# Minibinder variants against a tail assembly chaperone

A phenylalanine on a β-strand stands out at this site on the tail assembly chaperone, where most other residues lie in helices. The binder was a 70-residue, two-helix minibinder. Every structure and binding change described here was computed by a model, and none was measured.

Target sequence: MSNKPWLKKKDERVINVMGAEITLKKISFGDSRNAIQQAFQVDPFTKKSTVDATLLGVLRALYQIKDWNLTDEEGNKLPITLDTFDNLLDEDFVSQIIKEVQEISDEVKAEEKK

Starting binder sequence: SPSSESSVEIFIEAIRKTAESTVDDIRRMAAASGNDDAEETEEKVEALMESFTRQIEEMLAKREAEEASN

This is the structural model for those sequences.
Amino acid sequence: MSNKPWLKKKDERVINVMGAEITLKKISFGDSRNAIQQAFQVDPFTKKSTVDATLLGVLRALYQIKDWNLTDEEGNKLPITLDTFDNLLDEDFVSQIIKEVQEISDEVKAEEKK
Amino acid sequence: SPSSESSVEIFIEAIRKTAESTVDDIRRMAAASGNDDAEETEEKVEALMESFTRQIEEMLAKREAEEASN
């Protein structure tokens, strides 16, 4: 029996989003930091920080996806990358993925806090 | 279009949940690093919330313009 709470859990979940099967993994501390670093931009003139909300949402969802069965019209598996989200997936489908991945993450965090 | 209305609501909810989760992570990262600069941490949170609010407003305006041109 292994109980190593300092390691990232291997708990994987499969969800269905509009007919697609998506296998989730828990976001790591480093991935969360990287998503923040990529989405925050500092205006070099005003020194003010801004955040690209859509990019942040996509990156956080991307880092929580281990696998999916999405394919192009020829049946080739779509790579799990930012380019796929930006250039290949329907905007409404992307929004649904971001929402549902985050809902699962919130449920897991709530269970850990009780 | 009922589909358009549902999509806007889904986008708003997705962005709101993203903001909430990110705020939690920003504050946890500051606490874990022992960083005493609470002002810097809250500046990041404020920038996040301002940016999310603006982008939600832009999405609503864009959807309204697309529906009007249809």

Binder helix 1 ran across the target's helices, from Asp92 to Phe29, while helix 2 met the strand residues Phe40, Ser49 and Val51. Each variant was built on and compared with the parent sequence, meaning the best design up to that point. Only improvements were carried forward.

## Thr18→Ile + Glu67→Leu

For the Thr18→Ile + Glu67→Leu variant, the predicted binding affinity improved, and it became the parent sequence. In helix 1, Thr18 had rested against target Leu56 and Gly57, whereas isoleucine met Leu56 and Gln102. Binder Phe11 also gained contact with target Thr54 and Ile98. Position 67 in helix 2 made no lasting contact either way. A nonpolar side chain plausibly suited Leu56, but neither change was tested alone.

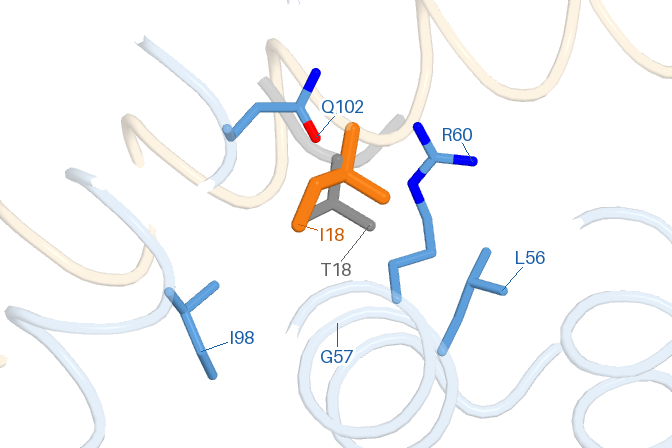
Thr18→Ile near target Leu56, Gly57 and Gln102, with the old side chain gray, the new one orange and target residues blue. Dashes in these pictures mark polar contacts in a single prediction; a bond that most other predictions lack is treated as absent in the text.

## Ser7→His + Ser51→Tyr

As a result of Ser7→His + Ser51→Tyr, predicted affinity decreased sharply. Ser7, early in helix 1, had hydrogen-bonded to target Asp92, and Ser51 in helix 2 to the backbone of target Val51. The variant could not be placed reliably on the target. Either ring may have been too bulky for a serine's space.

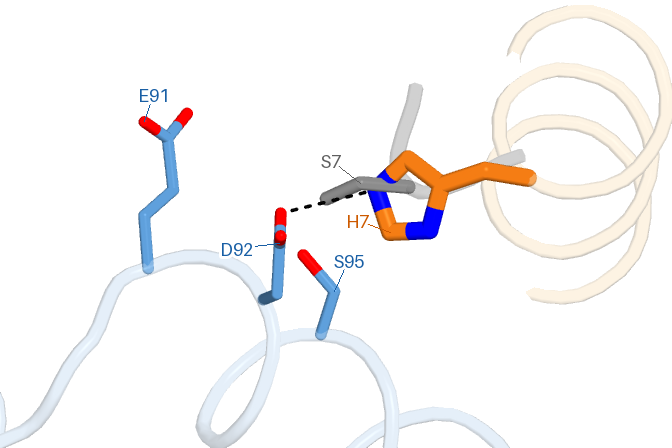
Ser7→His beside target Glu91, Asp92 and Ser95.

## Met29→Gln

Met29→Gln was binding-neutral in the model and was not kept. Late in helix 1, the methionine had lain against target Phe29, Ser32, Arg33 and Ile36. Glutamine still reached Phe29 and Arg33 and hydrogen-bonded to Ser32, but left Ile36. The polar contact may have offset the lost packing.

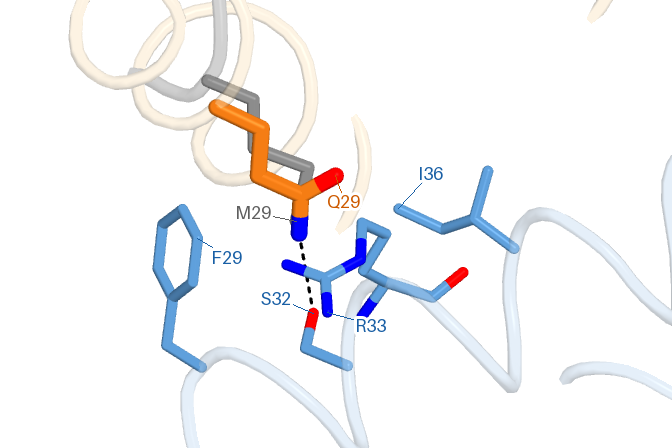
Met29→Gln among target Phe29, Ser32, Arg33 and Ile36.

## Ile26→Leu + Lys44→His

For the Ile26→Leu + Lys44→His variant, the predicted affinity declined steeply. Ile26 in helix 1 and Lys44 in helix 2 had both touched target Phe40. The leucine met target Ile36 instead, and the histidine found no consistent partner. Withdrawing both side chains from the aromatic ring was a likely cause.

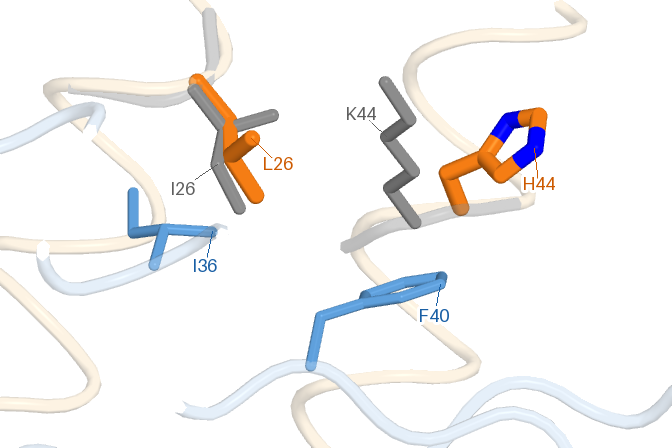
Ile26→Leu + Lys44→His near target Ile36 and Phe40.

## Ser21→Thr + Met29→Gln

As a result of Ser21→Thr + Met29→Gln, computed affinity increased, and both changes entered the parent sequence. Ser21, midway along helix 1, had hydrogen-bonded to target Gln102 and Asp106; threonine kept only the Gln102 bond. Gln29 again bonded to target Ser32. Since that change had been neutral alone, the threonine probably supplied the gain, though its contacts did not show how.

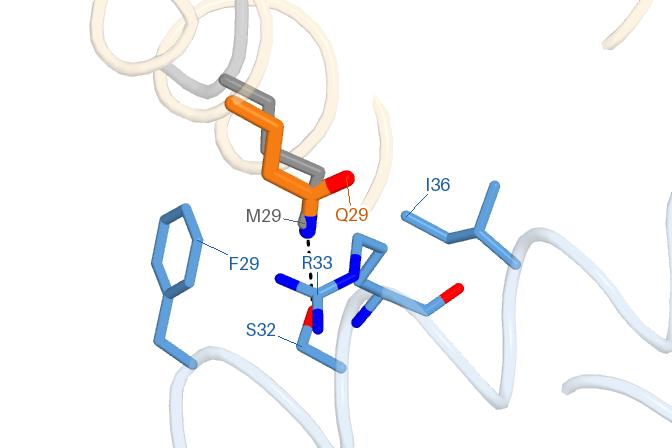
Met29→Gln with target Phe29, Ser32, Arg33 and Ile36.

## Ala14→Gly + Arg54→Tyr

Ala14→Gly + Arg54→Tyr was a large loss for predicted binding. The methyl group of Ala14 in helix 1 had sat against target Ile98 and Lys99, and glycine lost both contacts. In helix 2, Arg54 had only grazed target Thr50, and tyrosine made no stable contact. Glycine also tends to destabilize helices, making it the likelier cause, although it was not tested separately.

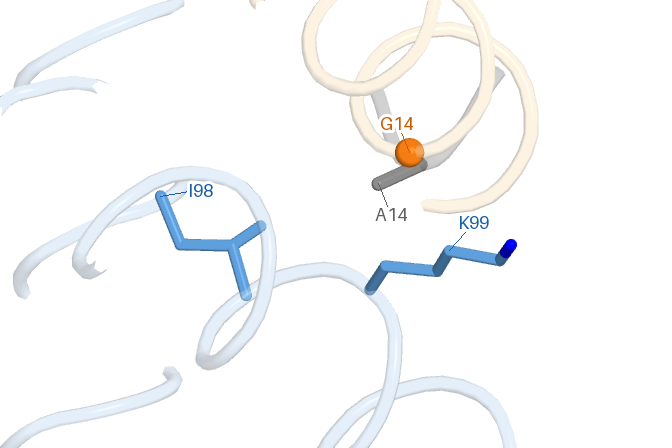
Ala14→Gly opposite target Ile98 and Lys99.

## Lys17→His + Gln29→Lys

For the Lys17→His + Gln29→Lys variant, the modelled affinity declined greatly. In helix 1, Lys17 had leaned on target Gln102, while Gln29 had contacted target Phe29, Ser32 and Arg33. The model found no dependable binding arrangement for the variant. A positive charge beside Arg33 may have been repelled, or histidine may have replaced the flexible lysine poorly.

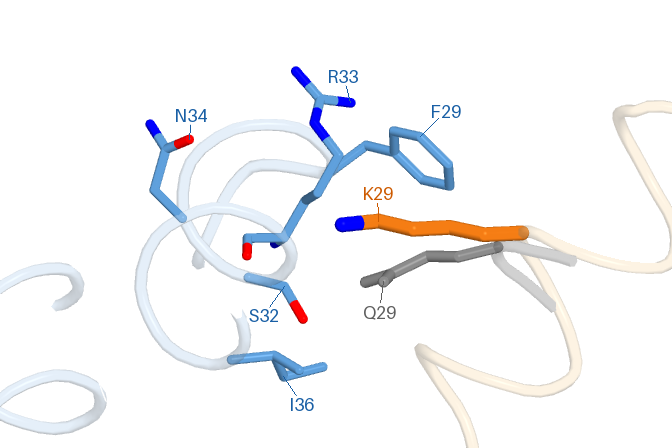
Gln29→Lys, with the variant overlaid on the parent's pose, near target Phe29, Ser32 and Arg33.

## Ile18→Leu + Ser51→Asp

As a result of Ile18→Leu + Ser51→Asp, expected affinity fell a long way. Ile18 had been seated against target Leu56 and Gln102, and Ser51 had bonded to the backbone of target Val51. The variant's position on the target was uncertain. Leucine branches differently from isoleucine, and aspartate brings a charge with no hydroxyl to donate a hydrogen bond. Either could have disturbed the fit.

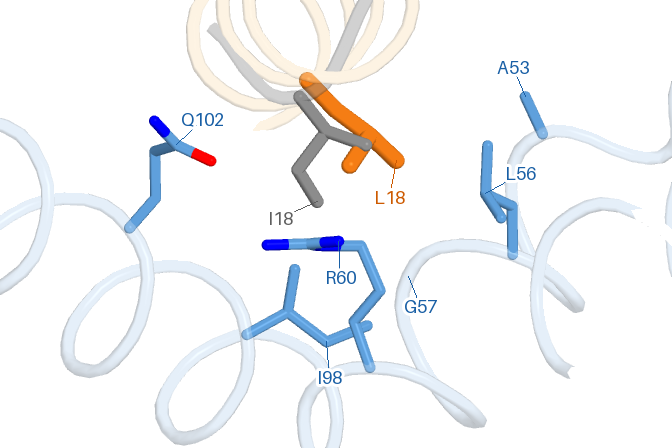
Ile18→Leu near target Leu56, Arg60, Ile98 and Gln102.

## Lys17→Met + Leu48→His

Lys17→Met + Leu48→His was a heavy loss for computed binding. Met17 kept the lysine's contact with target Gln102 and added Glu103, and His48 in helix 2 touched target Val51 as leucine had. Elsewhere, binder Lys44 left target Phe40 and binder Thr22 left target Leu56. Removing a positive charge near Glu103, or placing a polar ring against valine, may have been costly.

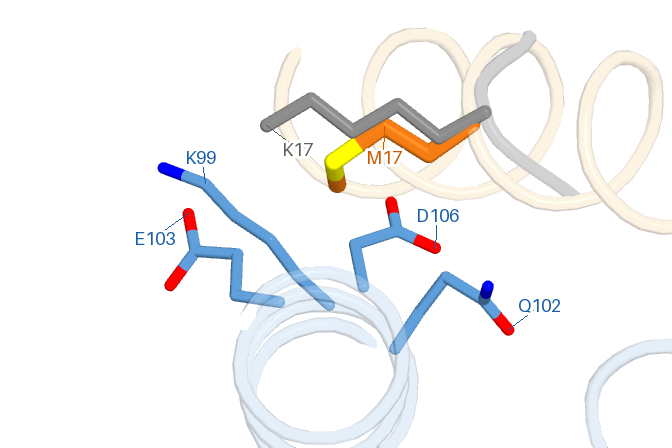
Lys17→Met beside target Gln102, Glu103 and Asp106.

## Ala14→Asn + Ala47→Leu

For the Ala14→Asn + Ala47→Leu variant, the predicted affinity declined markedly. Asn14 retained the alanine's contact with target Lys99 but lost Ile98. In helix 2, Ala47 had touched only target Ser49, and leucine added Phe40 and Val51. Binder Ile18 meanwhile lost target Gln102. Either larger side chain may have pushed the binder out of its close fit.

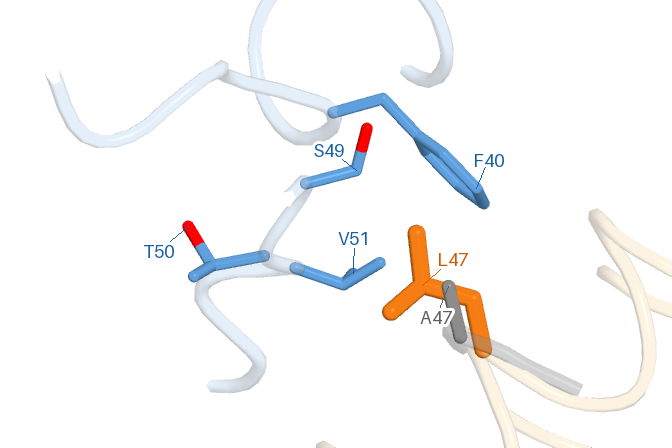
Ala47→Leu against target Phe40, Ser49 and Val51.

## Ala47→Asn

As a result of Ala47→Asn, modelled affinity decreased. Asparagine replaced the alanine's packing against target Ser49 with a hydrogen bond, while binder Gln29 lost its bond to target Ser32. The new bond perhaps failed to repay the cost of fitting a larger group, with weaker helix preference, against the strand.

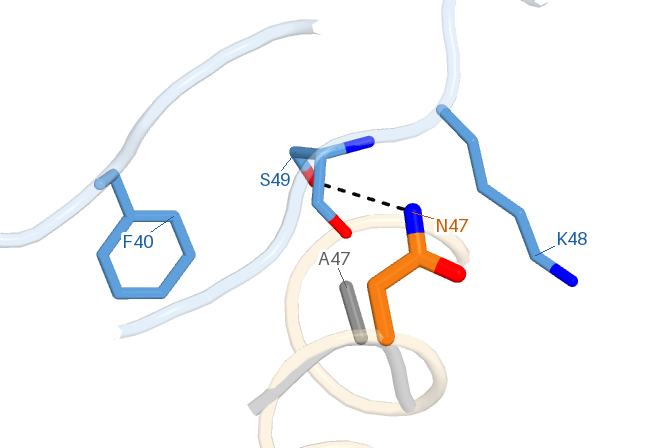
Ala47→Asn near target Phe40, Lys48 and Ser49.

## Phe11→Leu + Ile18→Phe

Phe11→Leu + Ile18→Phe was a major loss for predicted binding. In helix 1, Phe11 had spanned target Thr54, Ser95 and Ile98, and Ile18 had contacted target Leu56 and Gln102. No trustworthy complex emerged for the variant. Both positions stayed hydrophobic, so shape probably mattered: leucine may have underfilled one space, or phenylalanine overfilled the other.

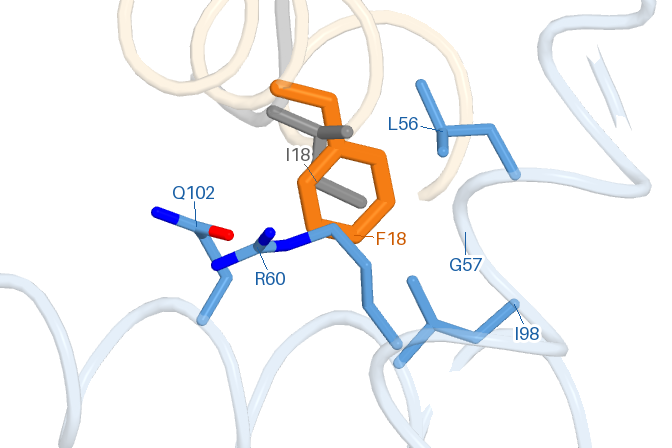
Ile18→Phe near target Leu56, Gly57, Ile98 and Gln102.

## Gln29→Val

For the Gln29→Val variant, the computed affinity declined severely. Valine still touched target Phe29 but lost the glutamine's contacts with Arg33 and Ser32. Methionine and glutamine had performed alike here, which suggested that reach mattered more than polarity. Valine is short and branches close to the backbone.

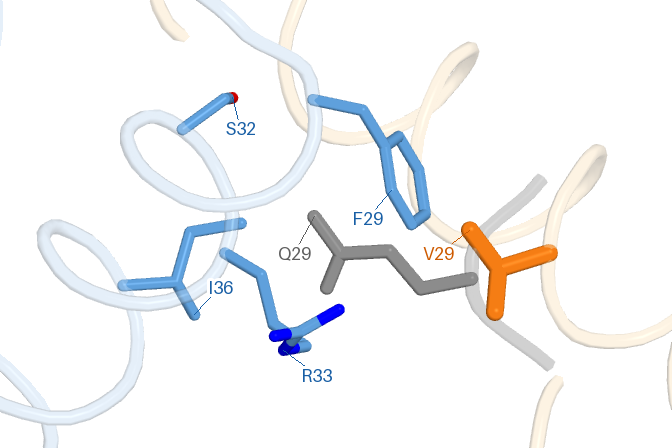
Gln29→Val facing target Phe29, Ser32 and Arg33.

## Phe52→Leu

After Phe52→Leu, predicted affinity held, and the parent sequence stayed as it was. Phe52 in helix 2 had covered target Val51, Ala53 and Leu56, whereas leucine reached only Ala53. Binder Ser51 picked up target Thr50. The aromatic ring appeared dispensable when another hydrophobic side chain took its place.

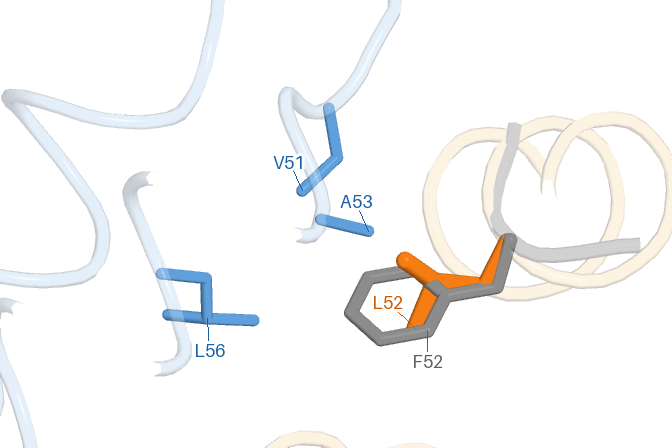
Phe52→Leu near target Val51, Ala53 and Leu56.

## Asp25→Asn

Asp25→Asn was a large loss for modelled binding. Asp25 in helix 1 had formed a hydrogen bond with target Ser32 and a salt bridge with target Arg60. Asparagine, almost the same shape but uncharged, kept only the hydrogen bond. This single change pointed strongly to the importance of a negative charge opposite Arg60.

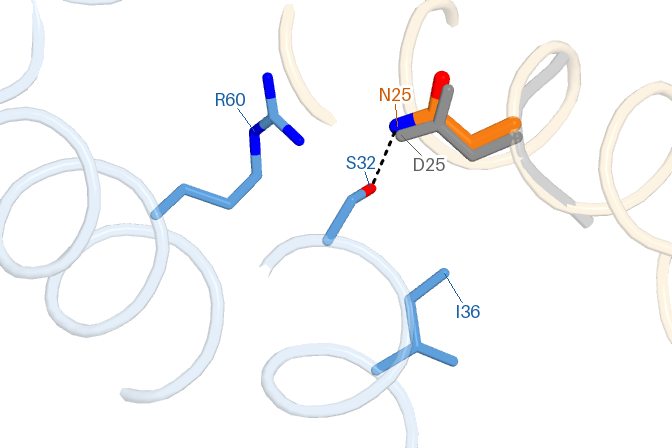
Asp25→Asn with target Ser32, Ile36 and Arg60.

## Ile15→Leu

For the Ile15→Leu variant, the predicted affinity improved, and it became the parent sequence. At this helix 1 position, both side chains rested on target Ala53, and binder Ser7 lost a hydrogen bond to target Ser95. The contacts did not account for the gain, which may have come from leucine's stronger helix preference.

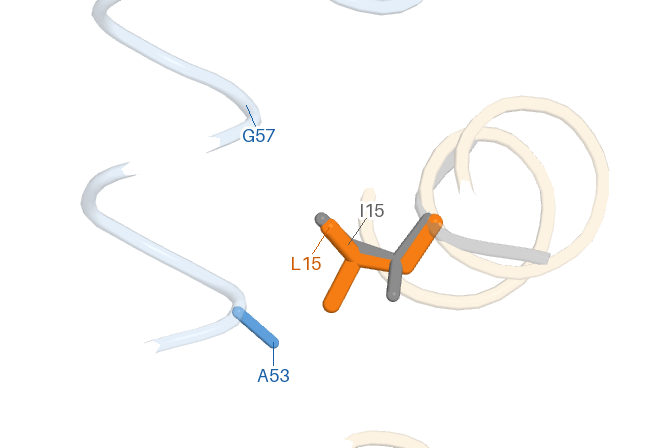
Ile15→Leu beside target Ala53 and Gly57.

## Ile26→Ser

As a result of Ile26→Ser, computed affinity decreased sharply, and the change was discarded. Ile26 had pressed against target Phe40, while the small, polar serine merely brushed target Ile36. The leucine tried earlier had also missed Phe40, supporting the inference that this position needed to reach that ring.

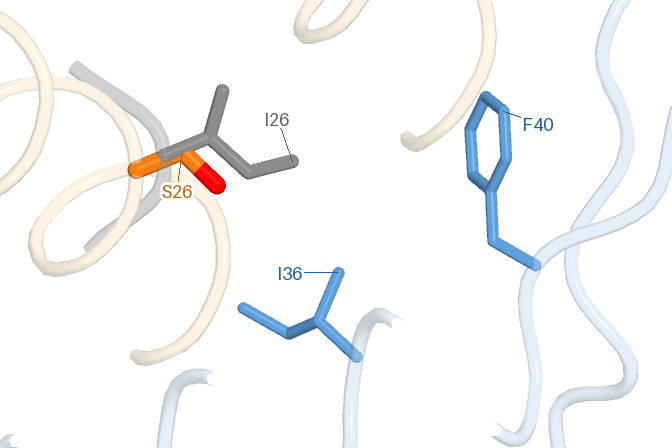
Ile26→Ser near target Ile36 and Phe40.

## Best design overall

The best design carried Ile15→Leu + Thr18→Ile + Ser21→Thr + Met29→Gln + Glu67→Leu. Its predicted binding was far better than that of the starting binder, and its interface was modelled with confidence.

Final binder sequence: SPSSESSVEIFIEALRKIAETTVDDIRRQAAASGNDDAEETEEKVEALMESFTRQIEEMLAKREAELASN

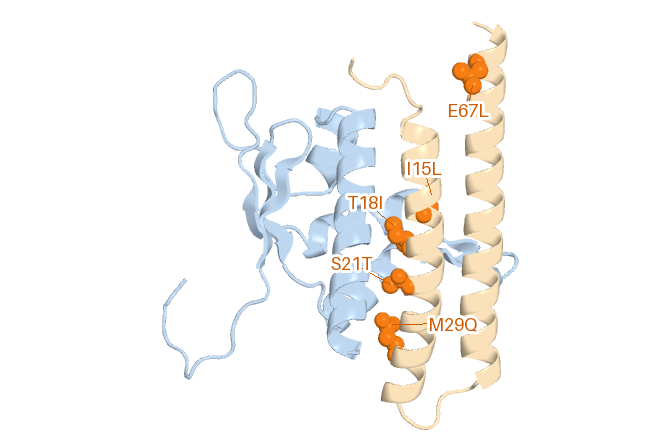
The final complex, with the target pale blue, the binder pale orange and side chains that differ from the start as orange spheres.

## What this target wants from a binder

The predictions favored a helix 1 that combined closely fitted nonpolar side chains with one key charge. Single changes gave the clearest evidence: an acidic binder residue at 25 for target Arg60, isoleucine at 26 for target Phe40, leucine at 15 for target Ala53, and a long, uncharged side chain at 29 for target Phe29 and Arg33.

Paired changes gave weaker support to binder Phe11 and Ala14 against target Ile98, Ile18 against target Leu56, and Lys17 and Thr21 beside target Gln102. In helix 2, the predictions favored small residues facing the strand, with Ala47 at target Ser49 and Ser51 at the backbone of target Val51. Position 52 accepted phenylalanine or leucine.

The changes to avoid, by these predictions, were neutralizing binder Asp25, shortening the side chains at 26 or 29, and probably enlarging those at 14, 47 or 51. An added hydrogen bond or broader contact did not by itself bring better predicted binding.